# Minibinder variants against a 4-fold beta flower domain-containing protein

The target is a 4-fold beta flower domain-containing protein.

Target sequence: MTAYLYDLSGEWIAFRPSTDSRYLFDVRGTWIGWFPFHDDEVLTPDGDYLGSVAGDRLIQRFDYVYRGTPGYPGAPAFPGLPAYPGAASHAGSMGGCEDVPLLQHA

Starting binder sequence: SKKLRQLAKIIAKYKEAIRFFKLVIRKIKAEIKEAEKKGGEGKERVKEAKENLKHVERRMRKWHRRFIREVAAVLAQ

All structures and binding effects described here are computed predictions, not measurements.

## Both helices against target Phe62 and Tyr66

The p.Asn52Ile change is predicted to hurt binding relative to the starting binder, which remains the working design. Binder Asn52, on helix 2, rests against target Tyr66. The variant cannot be placed reliably on the target, so a need for the polar amide is only an inference.

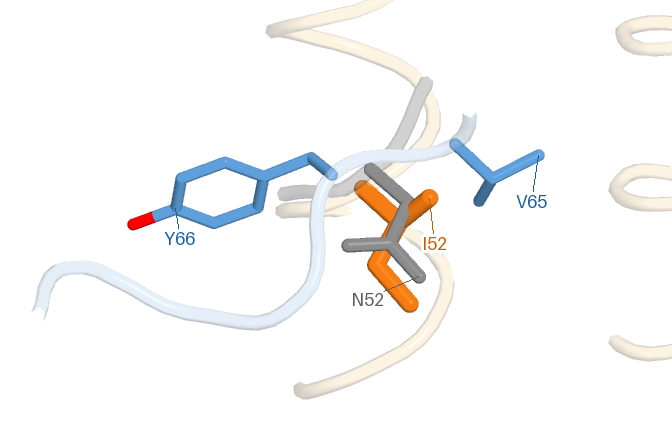
Binder p.Asn52Ile, with the old side chain in gray, the new one in orange, and target Val65 and Tyr66 in blue. In every panel, a dashed line is a polar contact in that particular model; the text goes by what most predictions agree on, which may be fewer bonds.

Due to p.Glu16Gly + p.Phe20Leu + p.Phe21Met + p.Arg66Lys, the modelled interaction is severely undermined. Binder Glu16, Phe20 and Phe21 all touch target Phe62, while binder Arg66 forms a salt bridge with target Glu98. The variant has no dependable binding geometry, and no single mutation can be blamed.

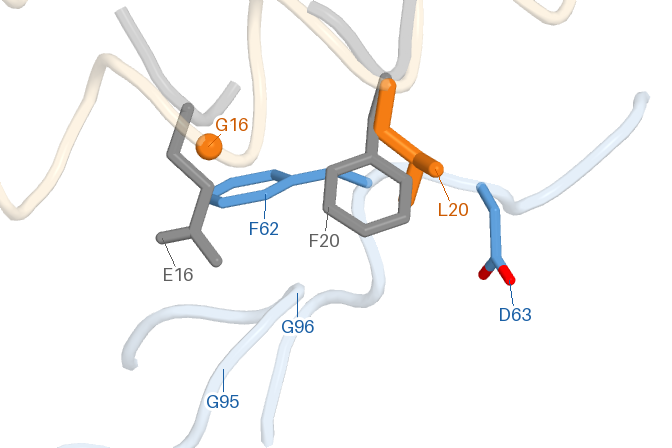
Binder p.Phe20Leu + p.Glu16Gly, overlaid on the working design's pose, with target Phe62, Asp63, Gly95 and Gly96.

The p.Lys13Asn variant is predicted to bind far less strongly than the working design. Binder Lys13, on helix 1, lies against target Phe62 and hydrogen-bonds to the backbone of target Met94 and Cys97. Asparagine is shorter and less favorable in a helix, but the variant's placement is too uncertain to show whether either matters.

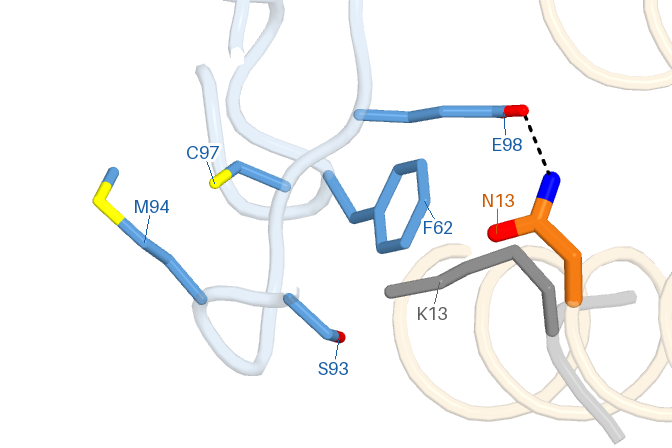
Binder p.Lys13Asn with target Phe62, Ser93, Met94, Cys97 and Glu98.

The p.Phe21Trp + p.Val24Arg + p.His55Val + p.Arg66His change greatly hurts predicted binding. The original residues span both helices: binder Phe21 meets target Phe62, Val24 meets target Asp63 and Val65, His55 meets target Tyr66, and Arg66 pairs with target Glu98. No reliable complex emerges, and the individual effects cannot be separated.

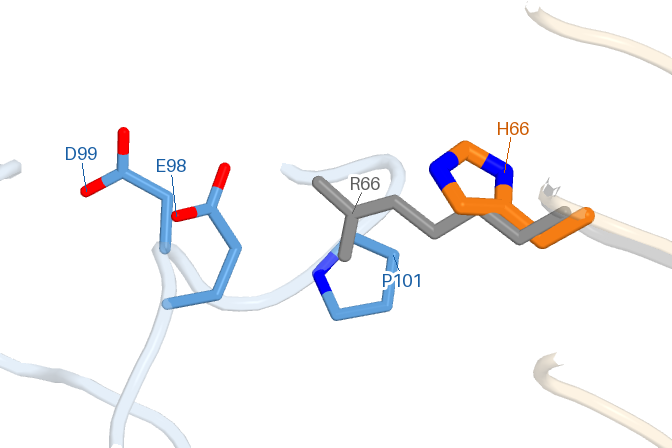
Binder p.Arg66His, overlaid on the working design's pose, with target Glu98, Asp99 and Pro101.

## Around target Phe62 and Glu98

With p.Ala17Ile, the computed strength of the interaction is essentially undisturbed. The larger helix 1 side chain keeps alanine's contact with target Phe62 and also reaches Glu98. The binder shifts, gaining contacts with target Gly95, Val65 and the Phe62 backbone while its Lys13 loses its partners. These changes may offset each other, and the starting binder remains the working design.

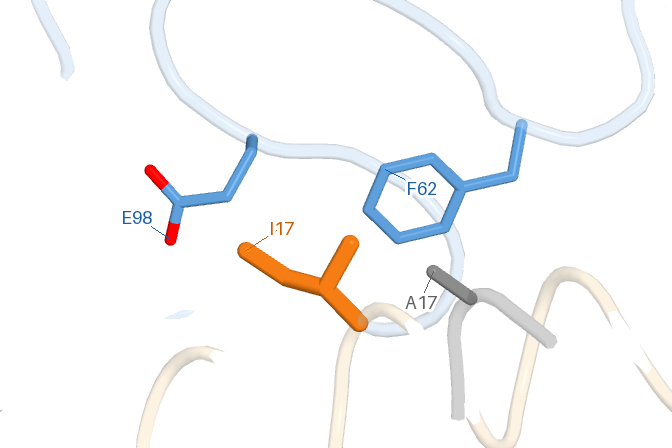
Binder p.Ala17Ile with target Phe62 and Glu98.

The p.Trp63Arg variant is predicted to bind far more strongly and becomes the working design. On helix 2, tryptophan lies against target Phe62 and Glu98; arginine gives up the former and adds a salt bridge to the latter. Pairing with this acidic side chain probably drives the gain. Binder Asn52 and Arg66 also pick up target Val65 and Pro101, respectively. Binder Lys13 again disengages, so its contacts alone seem not to explain the earlier result at that position.

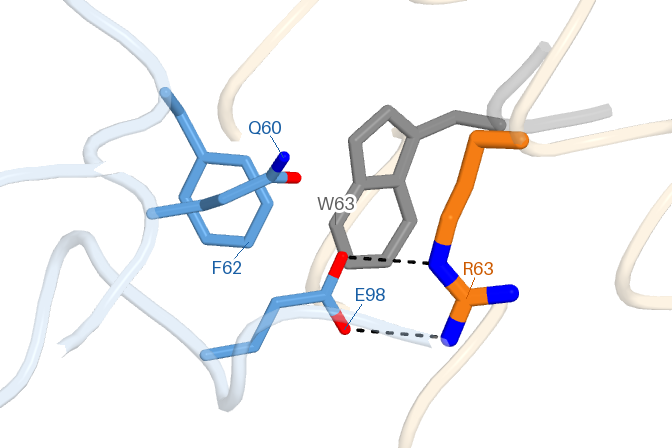
Binder p.Trp63Arg with target Gln60, Phe62 and Glu98.

The p.Phe20Gln change helps predicted binding and is carried forward. On helix 1, phenylalanine touches target Phe62 and Gly96, whereas glutamine keeps only Phe62. Elsewhere, binder Val24 reaches target Phe62 and binder Lys62 forms a salt bridge with target Asp48. Removing the bulky ring may let the helices settle more favorably.

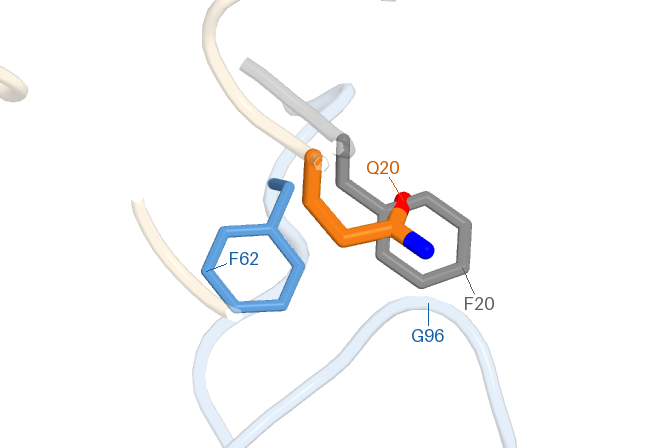
Binder p.Phe20Gln with target Phe62 and Gly96.

With p.Phe21Tyr, the modelled interaction is undisturbed. Either ring sits against target Phe62, and the added hydroxyl finds no target partner. The working design keeps Phe21.

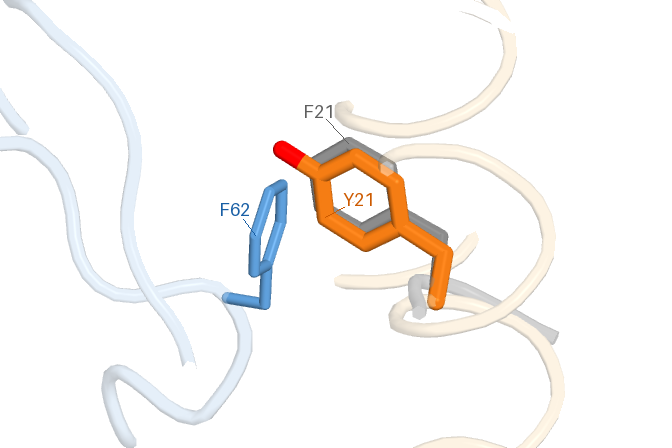
Binder p.Phe21Tyr with target Phe62.

## Helix 2 near target Asp48 and Tyr49

The p.Arg58Glu variant is expected to bind about as strongly as the working design and is not kept. Binder Arg58 forms a salt bridge with target Asp48, while glutamate makes no lasting target contact. That ion pair appears dispensable, since even charge reversal is tolerated.

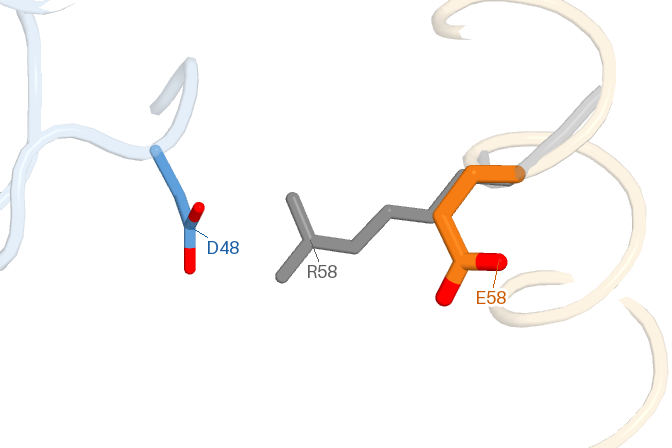
Binder p.Arg58Glu with target Asp48.

The p.Met60Lys change is neutral for predicted binding. Neither side chain engages the target consistently, which probably explains the tolerance. The binder keeps Met60.

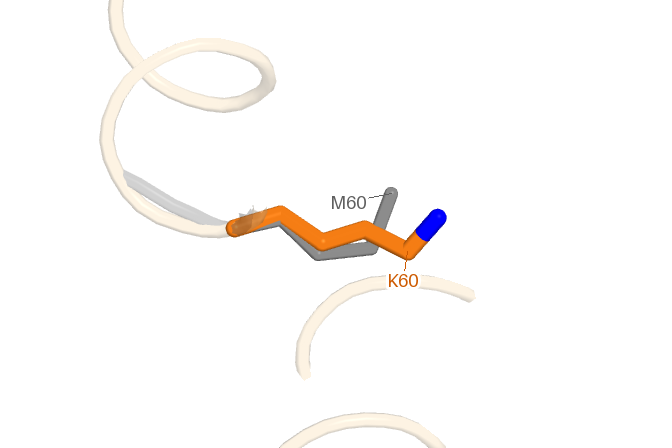
Binder p.Met60Lys, with no target residue near enough to draw.

Due to p.Arg59Thr, the computed interaction is badly undermined. Binder Arg59 lies against target Tyr49 and hydrogen-bonds to the backbone of target Arg61. Threonine holds neither contact, probably for lack of reach, and the salt bridge between binder Lys62 and target Asp48 also disappears. The binder keeps Arg59.

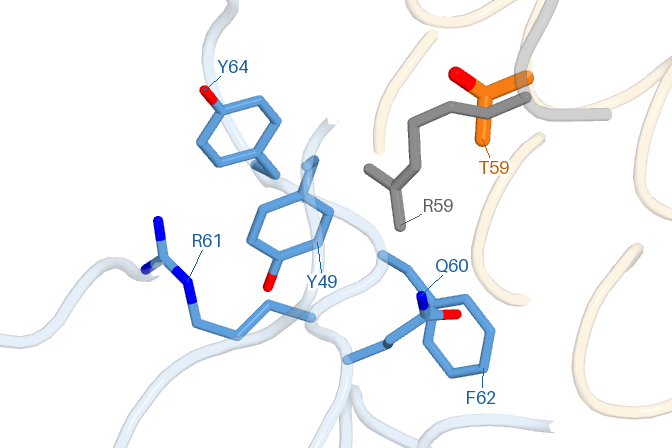
Binder p.Arg59Thr with target Tyr49, Gln60, Arg61, Phe62 and Tyr64.

## The target loops bearing Tyr66 and Glu98

The p.Glu51Leu variant is predicted to bind about as strongly as the working design and is not adopted. Both side chains touch target Tyr66 from helix 2, so extra hydrophobicity here seems to offer little.

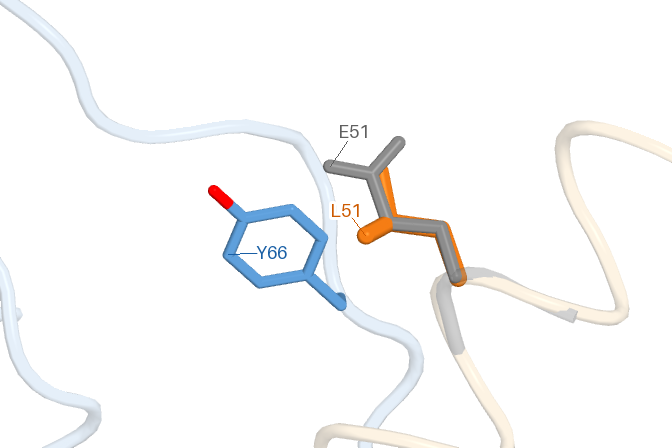
Binder p.Glu51Leu with target Tyr66.

The p.Glu51Trp + p.Arg59Glu + p.Lys62Arg + p.Arg63Asn change sharply hurts predicted binding. The original residues contact target Tyr66, Tyr49 and Arg61, Asp48, and Glu98, respectively; where their replacements sit is uncertain. Losing binder Arg59 and Arg63 is a plausible cause given the single mutations, though this variant isolates neither.

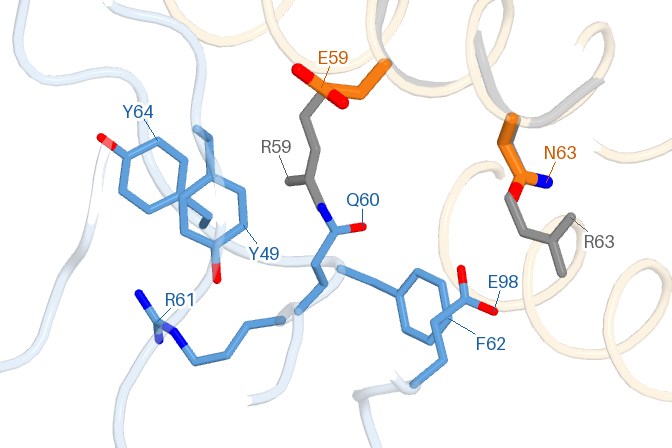
Binder p.Arg59Glu + p.Arg63Asn, overlaid on the working design's pose, with target residues including Tyr49, Arg61 and Glu98.

With p.Glu51Lys, the predicted strength of the interaction is undisturbed. Lysine loses glutamate's steady contact with target Tyr66, suggesting that this contact contributes little. The working design stays as it is.

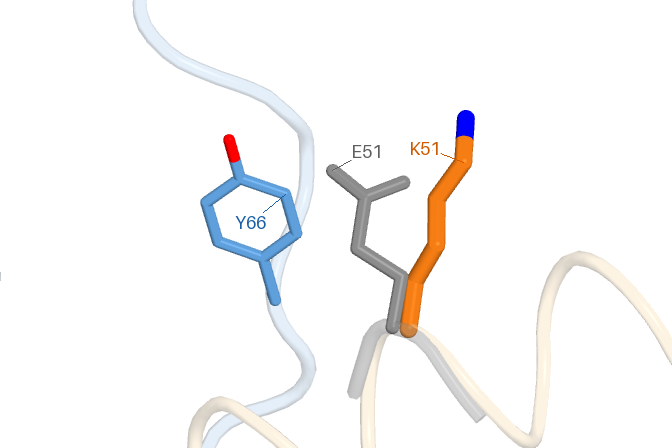
Binder p.Glu51Lys with target Tyr66.

The p.Ala17Asp + p.Asn52Tyr + p.Arg58Gln + p.Arg59Asn variant is expected to bind far less strongly than the working design. Before mutation, binder Ala17 touches target Phe62, and binder Asn52 touches target Val65 and hydrogen-bonds to the Tyr66 backbone. The arginines engage target Asp48, Tyr49 and Arg61. A charge beside the phenyl ring or lost backbone bonds could be costly, but no trustworthy complex is available to tell.

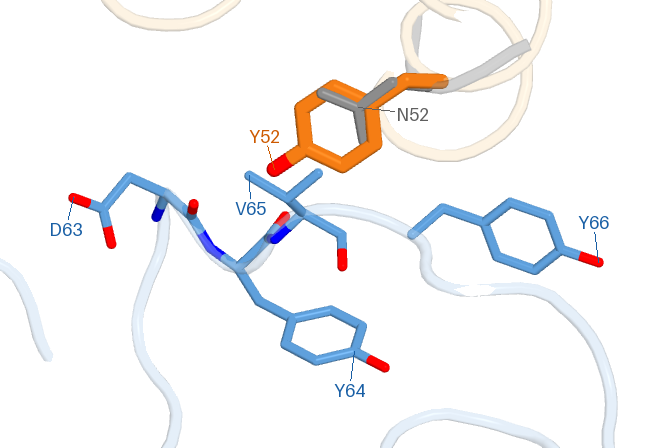
Binder p.Asn52Tyr, overlaid on the working design's pose, with target Asp63, Tyr64, Val65 and Tyr66.

The p.Arg63Tyr change greatly hurts modelled binding, so the binder keeps Arg63. Tyrosine still touches target Glu98, but a hydrogen bond replaces the salt bridge. Tryptophan also fares much worse than arginine here, which suggests that positive charge is what matters.

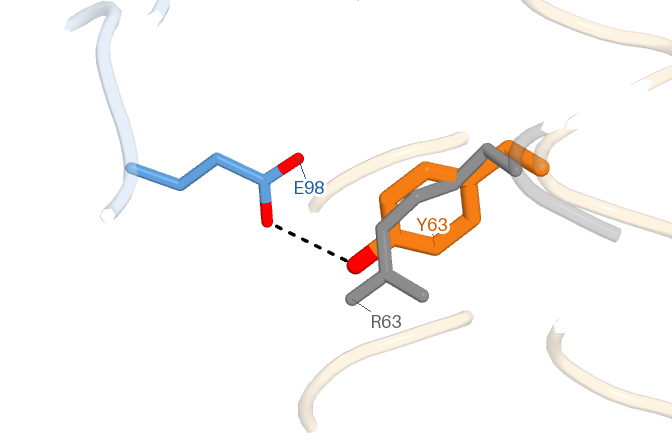
Binder p.Arg63Tyr with target Glu98.

## Along target Asp63 to Tyr66

With p.His55Ser, the computed interaction is undisturbed. Serine preserves this helix 2 contact with target Tyr66, so the imidazole ring appears unnecessary for it. The working design retains His55.

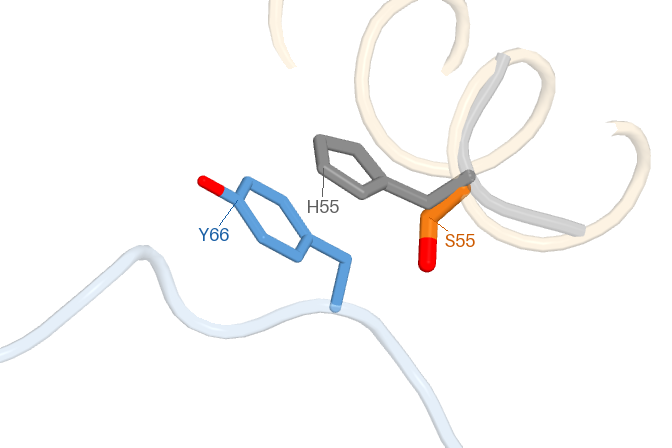
Binder p.His55Ser with target Tyr66.

The p.Val24Tyr + p.Glu44Gln + p.Glu51Ala + p.Val56Thr variant is predicted to bind more strongly and becomes the working design. Binder Val24, on helix 1, touches target Phe62 and Asp63; tyrosine instead lies against target Asp63 and Tyr64 and hydrogen-bonds to the backbone of both. Binder His55 also gains contact with target Tyr64. Both before and after, binder position 44 has no stable partner, 51 touches target Tyr66, and 56 only grazes target Tyr64. Tyrosine's reach and hydroxyl offer a plausible explanation, but the gain belongs to the four mutations together.

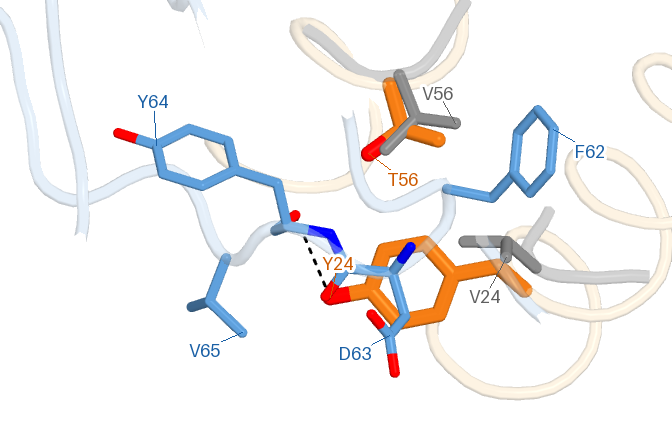
Binder p.Val24Tyr + p.Val56Thr with target Phe62, Asp63, Tyr64 and Val65.

## The whole interface

The best design overall carries p.Phe20Gln + p.Val24Tyr + p.Glu44Gln + p.Glu51Ala + p.Val56Thr + p.Trp63Arg. It is predicted to bind far better than the starting binder, with a confidently modelled interface.

Final binder sequence: SKKLRQLAKIIAKYKEAIRQFKLYIRKIKAEIKEAEKKGGEGKQRVKEAKANLKHTERRMRKRHRRFIREVAAVLAQ

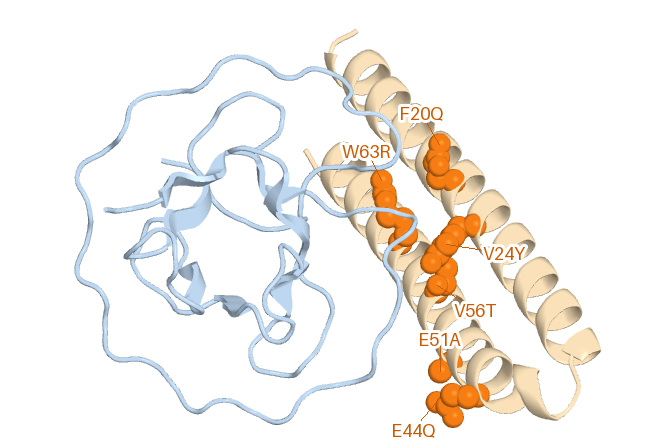
The final complex, with the target in pale blue, the binder in pale orange, and side chains that differ from the start as orange spheres.

The predictions most clearly favor two arginines on binder helix 2: Arg59 against target Tyr49 and the backbone of Arg61 and Phe62, and Arg63 paired with target Glu98. They also favor keeping binder Asn52, a small polar residue that bonds to the target Tyr66 backbone. On helix 1, they favor surrounding target Phe62 with a nonpolar residue at 17, glutamine rather than phenylalanine at 20, and phenylalanine or tyrosine at 21. Binder Tyr24 adds bonds to the target backbone, though its support comes only from a combined variant.

Binder positions 51, 55, 58 and 60 tolerate the single mutations tried. The predictions argue against threonine at 59, an uncharged aromatic residue at 63 and, at least in the starting binder, isoleucine at 52 or asparagine at 13.